# Nanobody substitutions against a Saccharothrix anti-sigma factor antagonist

Target, an anti-sigma factor antagonist from Saccharothrix: MVDPVAGVTATITLHRSVSVVVVRGEVDAATVPVVHTALSAELDRHPRRLVVDLTGVEFIDPTGLRLLADTTQRGERSGTAVAVSASHLAVLRPMRLTGLDQAMTVRGSVDEAVTELLARRSG

Starting nanobody, numbered sequentially along the chain: EVQLVESGGGLVQAGGSLRLSCAASGSTISNNIMGWYRQAPGKQRVVVASILDGDITFYSNSVKGRFTISRDNAKNTVYLQMNSLKPEDTAVYYCWLMETVTGQYWGQGTQVTVSS

This is the structural model for those sequences.
């Protein structure tokens, strides 16, 4: 059993047969290891599609932003199409400030992110 | 205090190249997200490129393939190599550093003018 680290949980589930890592709480240097472990475990299964669900995240710092960027790049290298779901400005604004929202697929809900990934064809 | 000093701007013909530099003091660039924004006359300041630790980079669609962000950690300096410049790239370019999501710092800006 993984003890909750200061305000974050990360669980793996399925939505319309797409892998979803559901993150809740705050993502920062103290909590990133929990999120990183879940994301790495799922990426190592080589799914075709992955949604990182941040709709339950109310804070992300630069360490968390690096984790998202790394996850997307790992997906690109391994053939996993990655999307982020996020709705809080505390997540969306830092992504806009860094330009990560232009480098990643970002949608307001898990269902929207899944719909986008299912509609895409990558060659 | 964190200070960012840009250099390398100027007037260049379309198709030309410029290299912008941003020397940082008061904070170590290797531990932070850094980037370049630009502001064209009458427009909002927008991100052009960013670089994270581990040299993970992102570019706006308007500059992807033409601009390259890089850094030299020993000199505490970030660079923007701008190739195949277009008149639409004319703007004041700002170096930017994020220590925390609310702790951002800006340089004074350097003018880039691309003539046709």
């Amino acid at each position: 059993m993984v003890d909750p680290v200061a305000g974050v949980t990360a669980t793996i589930t399925l939505h319309r047969s797409v892998s979803v890592v559901v993150v809740r709480g705050e993502v920062d240097a103290a909590t990133v290891p929990v999120v990183h472990t879940a994301l790495s475990a799922e990426l190592d299964r080589h799914p075709r599609r992955l949604v990182v669900d941040l709709t339950g995240v109310e804070f992300i710092d630069p360490t968390g932003l690096r984790l998202l960027a790394d996850t997307t790049q790992r997906g690109e290298r391994s053939g996993t199409a990655v999307a982020v779901s996020a709705s809080h400005l505390a997540v969306l604004r830092p992504m806009r400030l860094t330009g990560l929202d232009q480098a990643m697929t970002v949608r307001g809900s898990v269902d929207e992110a899944v719909t986008e990934l299912l509609a895409r064809r990558s060659g | 205090e964190v200070q960012l000093v840009e250099s390398g701007g100027g007037l260049v013909q379309a198709g030309g190249s410029l290299r912008l530099s941003c020397a940082a003091s008061g904070s170590t660039i290797s531990n932070n997200i850094m980037g370049w924004y630009r502001q064209a006359p009458g427009k909002q300041r927008v991100v052009v490129a960013s670089i994270l630790d581990g040299d993970i980079t992102f570019y706006s669609n308007s500059v992807k393939g033409r601009f390259t962000i890089s850094r030299d950690n020993a000199k505490n300096t970030v660079y923007l190599q701008m190739n195949s410049l277009k008149p639409e790239d004319t703007a004041v370019y700002y170096c930017w550093l994020m220590e925390t999501v609310t702790g951002q710092y800006w340089g004074q800006g350097t003018q880039v003018t691309v003539s046709s």

All structures and binding changes here are computed predictions rather than measurements.

## Trial 1: T100L

The starting nanobody is the first template, the design against which a substitution is judged. Its T100, in CDR3, only grazes target P62. Following T100L, the binder is predicted to bind far less tightly. The variant has no reliable placement on the target, a loss that so slight an original contact does not explain. The template stays.

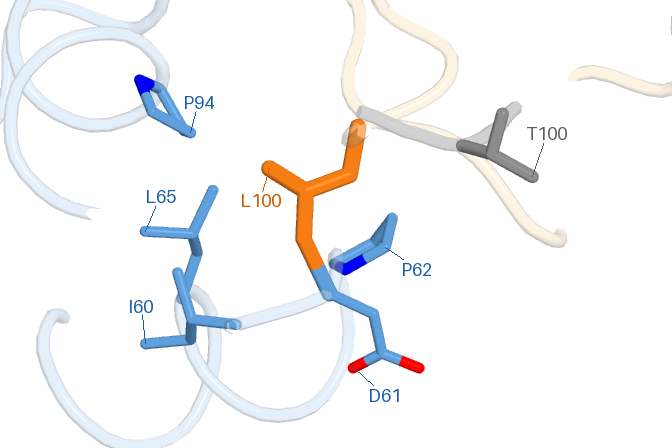
T100L near target I60, D61, P62, L65 and P94, with the old side chain gray, the new one orange and target residues blue. The close-ups each come from a single predicted structure, whose polar contacts are dashed; the text follows the consensus of the predictions, so the two can differ.

## Trial 2: D53E

Binder D53, in CDR2, lies against target R66 and forms a salt bridge with it. The D53E variant's predicted affinity sinks far below the template's. Its bound position is uncertain. Glutamate keeps the charge but adds a methylene, so the pairing may depend on aspartate's shorter reach. D53 is retained.

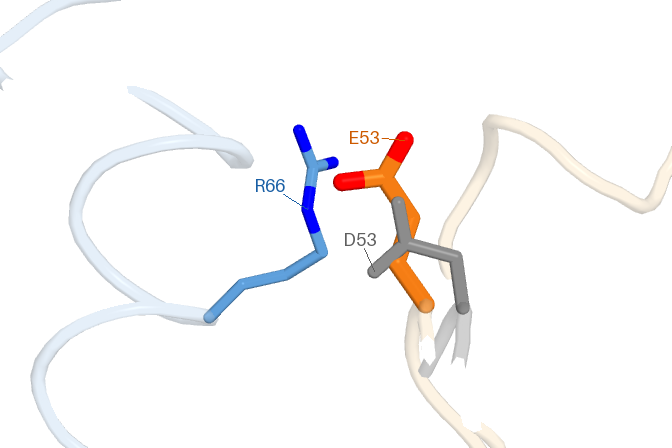
D53E beside target R66, with the variant laid onto the earlier design's pose.

## Trial 3: I56V

In CDR2, binder I56 rests on the target helix at A69, D70 and Q73. Here, I56V is predicted to weaken binding greatly. No dependable complex emerges. Valine is one carbon smaller and may cover this surface less completely. I56 stays.

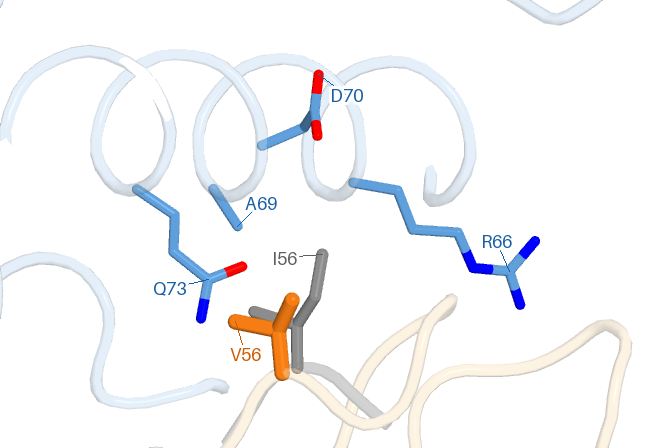
I56V with target R66, A69, D70 and Q73.

## Trial 4: L52V

Binder L52, also in CDR2, leans on target R66. With L52V, predicted binding worsens sharply. The variant cannot be positioned with confidence. Valine is shorter and branches nearer the backbone, so it plausibly falls short of the target helix. The template is unchanged.

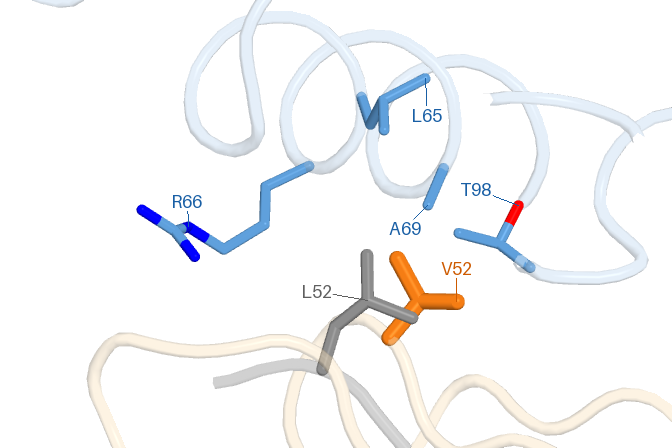
L52V with target L65, R66, A69 and T98.

## Trial 5: I56L/F58Y/V101I

Binder I56 touches target A69, D70 and Q73, its CDR2 neighbor F58 meets target A69, L100 and A103, and V101 in CDR3 contacts target D61 and P94. Compared with the template, I56L/F58Y/V101I is predicted to reduce affinity severely. The binding mode is unresolved. Each change is chemically modest, but none can be blamed individually, and all are dropped.

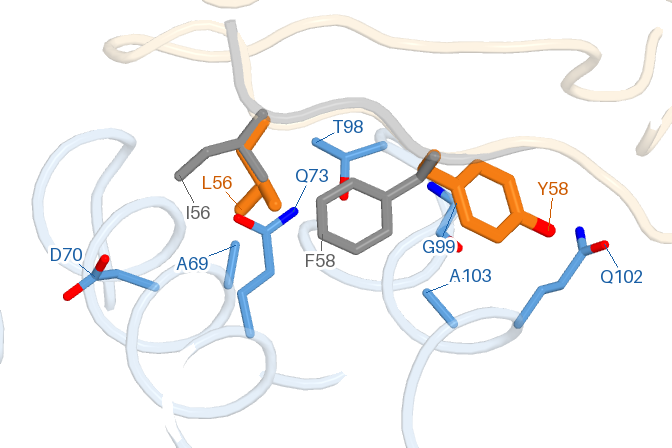
F58Y and I56L, laid onto the earlier design's pose, near target A69, D70, Q73, T98 and A103.

## Trial 6: F58L

The ring of binder F58 sits against target A69, L100 and A103. Following F58L, the binder is expected to bind far more tightly. L58 contacts target T98 and L100, and binder N61 gains a backbone hydrogen bond with target Q102. A smaller, more flexible hydrophobic side chain may let this face of the nanobody settle better than a rigid ring does. This variant becomes the template.

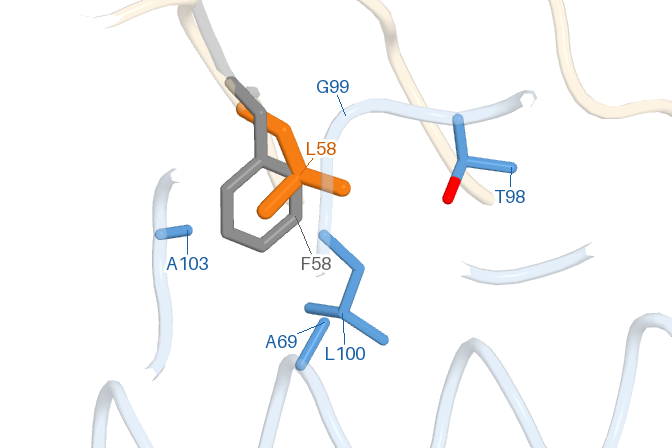
F58L with target A69, T98, G99, L100 and A103.

## Trial 7: I33R

Binder I33, in CDR1, nestles against target P62 and T98. The I33R variant's computed affinity falls well below the template's. It finds no convincing position. Arginine brings a long, charged side chain to a largely nonpolar patch near target R66, so burial of charge or repulsion could be responsible. I33 is kept.

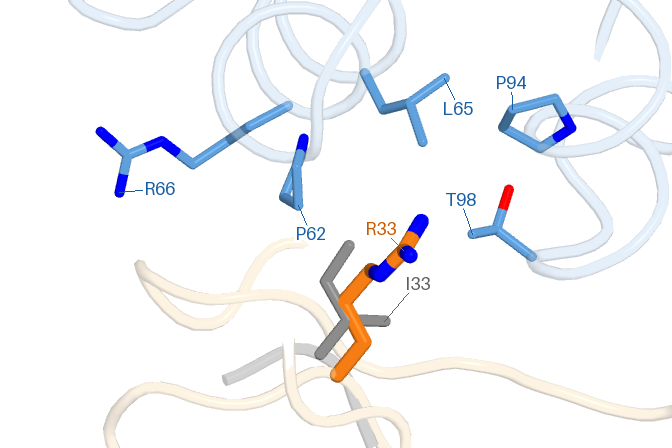
I33R with target P62, L65, R66, P94 and T98.

## Trial 8: N32K/I33L/W96R

In CDR1, binder N32 has no persistent target contact and I33 touches target P62 and T98. Binder W96, in CDR3, covers target L97 and T98. Together, N32K/I33L/W96R are predicted to weaken binding greatly. The complex is poorly defined. Trading an aromatic ring for a charge beside target L97 is a plausible cause, although it is not isolated. The template stands.

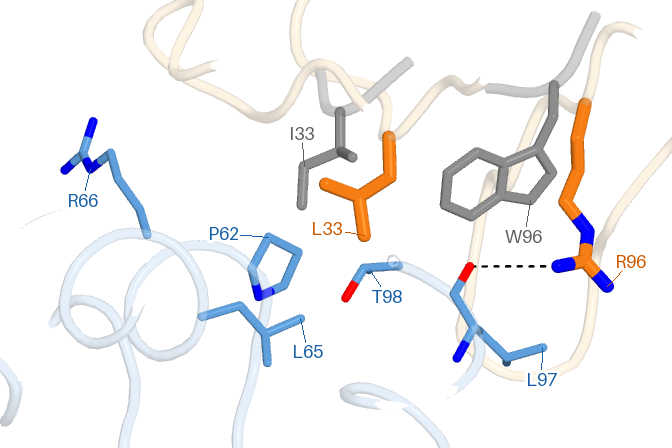
I33L and W96R with target P62, L65, R66, L97 and T98.

## Trial 9: L52D/T57I/Q104L

Binder L52 contacts target R66, while T57 in CDR2 brushes target Q73 and Q104 in CDR3 brushes target L97. With L52D/T57I/Q104L, predicted binding deteriorates sharply. No placement is trustworthy. Aspartate might pair with target R66, but it also removes hydrophobic bulk from position 52. Its effect cannot be separated from the others, and none is carried forward.

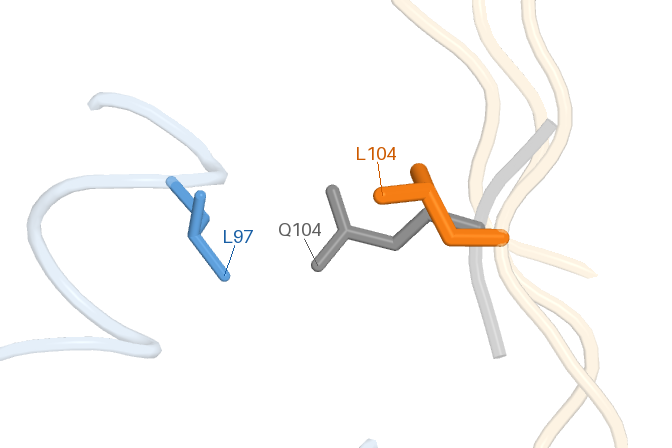
Q104L beside target L97, with the variant laid onto the earlier design's pose.

## Trial 10: Q104Y

Binder Q104 makes only glancing contact with target L97. Relative to the template, Q104Y is predicted to lower affinity by a large margin. Y104 does lie against target L97, and binder framework residue V47 gains contact with target G99. These additions do not explain the loss, and they show that more contact need not improve the prediction. Q104 stays.

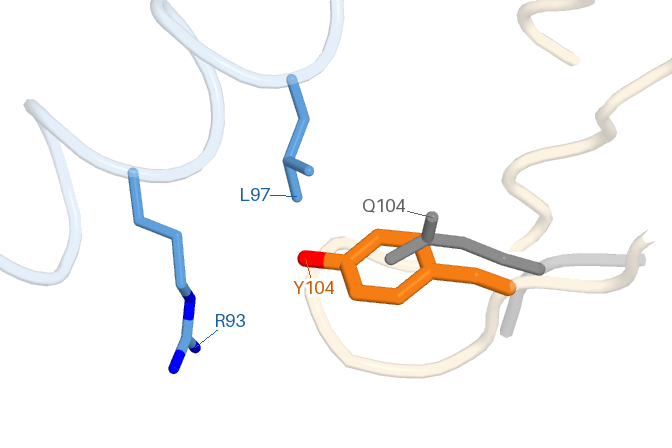
Q104Y with target R93 and L97.

## Trial 11: L52F/V101T/Q104E

Binder L52 touches target R66, V101 touches target D61 and P94, and Q104 skims target L97. Following L52F/V101T/Q104E, the binder is predicted to bind more tightly.

F52 spreads across target L65, R66, A69, T98 and L100. T101 hydrogen-bonds to the backbone of target I60 and contacts D61, P62 and P94. E104 forms a salt bridge with target R93 while resting on L97. Elsewhere, binder Y37 and V47 gain packing with target L97 and G99, respectively, and binder T57 gains a backbone hydrogen bond with target Q73. Binder L58 loses target T98, and the bond between binder N61 and target Q102 disappears.

Each new side chain seems suited to its surroundings: a ring across a hydrophobic patch, a hydroxyl beside exposed backbone and an acid beside arginine. This trial cannot divide the credit, and all three enter the template.

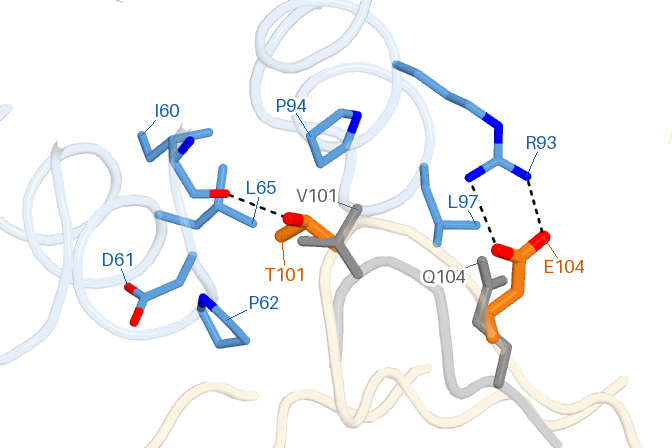
V101T and Q104E with target I60, D61, P62, L65, R93, P94 and L97.

## Trial 12: F52L

Binder F52 spans target L65, R66, A69, T98 and L100. The F52L variant's predicted affinity drops far below the template's. L52 reaches only target T98. Binder S50 gains packing there too, but I56 loses target A69 and T57 loses its bond with target Q73. This reversion isolates the ring's value in this template: it probably bridges the two target segments and steadies the rest of CDR2. F52 remains.

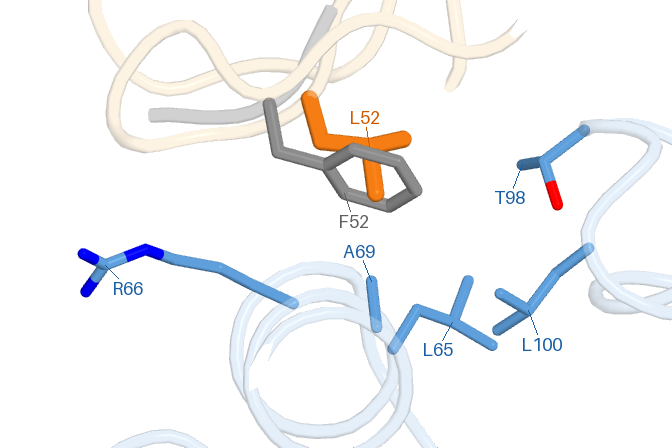
F52L with target L65, R66, A69, T98 and L100.

## Trial 13: I56V/T57D/E99K

Binder I56 now rests on target R66, A69 and D70, T57 makes a backbone hydrogen bond with target Q73, and E99 in CDR3 grazes target P62. The I56V/T57D/E99K combination is predicted to weaken binding. V56 keeps only target A69, D57 preserves the backbone bond, and K99 has no lasting contact. Binder S50 gains packing with target T98. Reduced coverage at position 56 fits trial 3, though the charge changes may contribute. The template is retained.

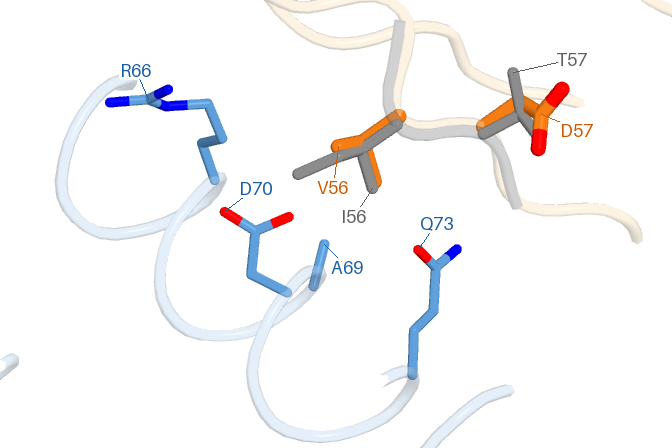
I56V and T57D with target R66, A69, D70 and Q73.

## Trial 14: I56A/L58Y/T101V

Binder I56 covers target R66, A69 and D70, and L58 meets target L100 and A103. Binder T101 bonds to the backbone of target I60 and touches D61, P62 and P94. With I56A/L58Y/T101V, computed binding worsens greatly. A56 hardly reaches the helix, Y58 exchanges target L100 for G99 while keeping A103, and V101 contacts only target F59. Lost packing and the missing threonine hydroxyl could both matter. All three are discarded.

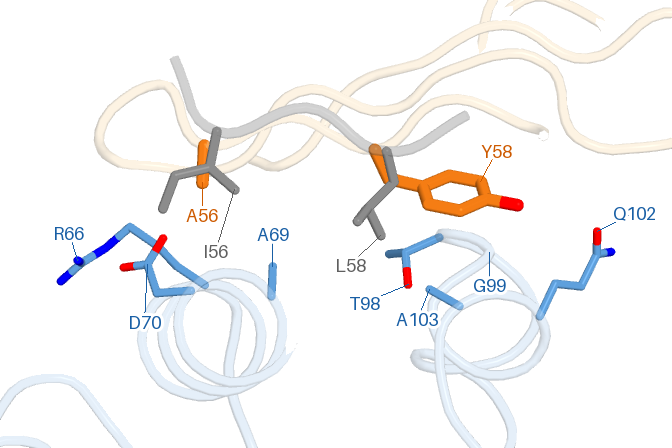
L58Y and I56A with target R66, A69, D70, T98, G99, Q102 and A103.

## Trial 15: F52S/T57S/T101M

Binder F52 occupies the patch around target L65 and L100, T57 bonds with target Q73, and T101 bonds to the backbone of target I60. Against the template, F52S/T57S/T101M is predicted to reduce affinity drastically. The variant has no well-defined docking position. Losing the ring could be enough, given trial 12, but methionine also lacks the hydroxyl of T101. The template stays.

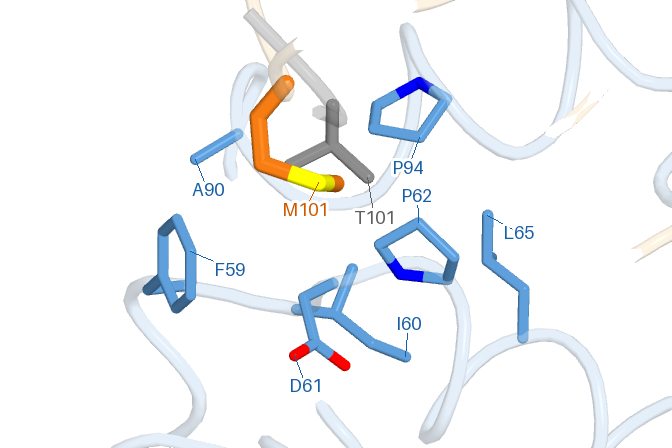
T101M with target F59, I60, D61, P62, L65, A90 and P94.

## Trial 16: S50L/I56F/T57V

In CDR2, binder S50 hydrogen-bonds to the backbone of target T98, I56 lies along target R66, A69 and D70, and T57 bonds with target Q73. Following S50L/I56F/T57V, the binder is expected to bind much less tightly. Its orientation is uncertain. Leucine cannot replace serine's side-chain hydrogen bond, and added bulk at positions 50 and 56 may crowd the interface. The causes are not separated, and nothing is adopted.

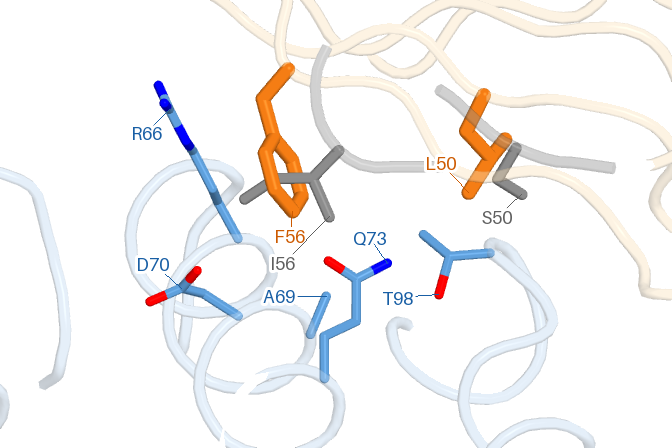
I56F and S50L with target R66, A69, D70, Q73 and T98.

## Trial 17: I56Y

Binder I56 sits against target R66, A69 and D70. The I56Y variant's modelled affinity sinks far below the template's. Y56 contacts target A69 and Q73 instead. Binder S50 gains packing with target T98, but F52 loses target A69 and T57 loses its bond with target Q73. The large ring seems to unsettle its CDR2 neighbors. I56 is kept.

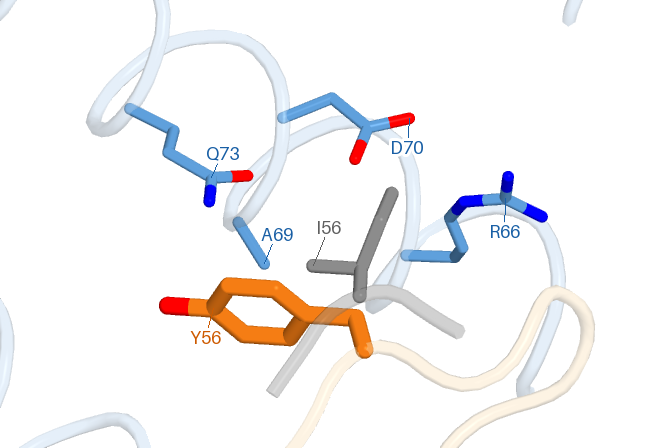
I56Y with target R66, A69, D70 and Q73.

## Trial 18: I56P

The template's I56 again starts in contact with target R66, A69 and D70. Here, I56P is predicted to weaken binding. P56 only skims those residues and target Q73. Proline folds back onto its own backbone, which probably limits its reach and may constrain the loop. The template is unchanged.

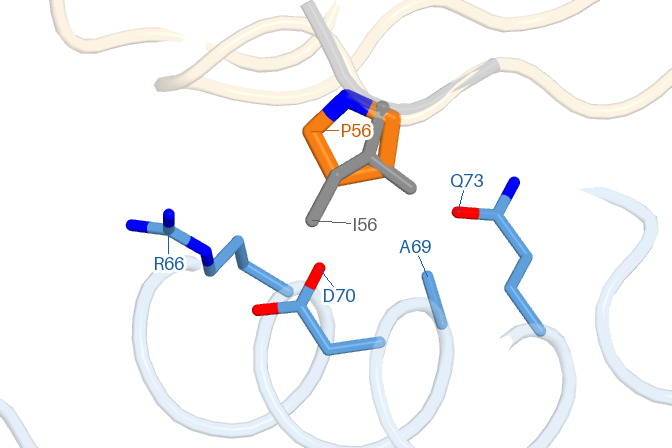
I56P with target R66, A69, D70 and Q73.

## The resulting design

The overall best is the trial 11 design, carrying L52F/F58L/V101T/Q104E. It is predicted to bind far better than the starting nanobody, and its interface is modelled with confidence.

Final sequence: EVQLVESGGGLVQAGGSLRLSCAASGSTISNNIMGWYRQAPGKQRVVVASIFDGDITLYSNSVKGRFTISRDNAKNTVYLQMNSLKPEDTAVYYCWLMETTTGEYWGQGTQVTVSS

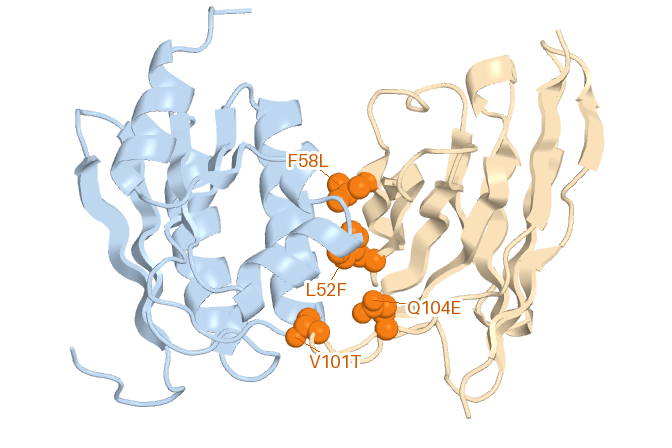
The whole final complex, with the target pale blue, the binder pale orange and side chains that differ from the start as orange spheres.

## What this target wants from a binder

The predictions favor closely fitted hydrophobic side chains over the target's P62–Q73 and R93–A103 segments. Single substitutions support phenylalanine at binder position 52, bridging these segments, and leucine at 58, against target L100. Isoleucine at 56 is favored over both smaller and larger replacements. Binder I33, W96 and M98 complete the cover over target P62, L65, L97 and T98, although only I33 was varied alone.

Around this core, the favored design places polar groups beside specific partners. Binder Y37 bonds to the backbone of target R96 and L97, S50 to that of T98, and T101 to that of I60. Binder E104 pairs with target R93, and T57 makes a backbone bond with target Q73. The separate benefits of T101 and E104 remain unknown.

The predictions disfavor shrinking binder position 52, returning a ring to 58, and placing arginine at 33 or tyrosine at 104. They also favor keeping D53 and T100, where one added methylene or a change at a marginal contact, respectively, brings a large predicted loss.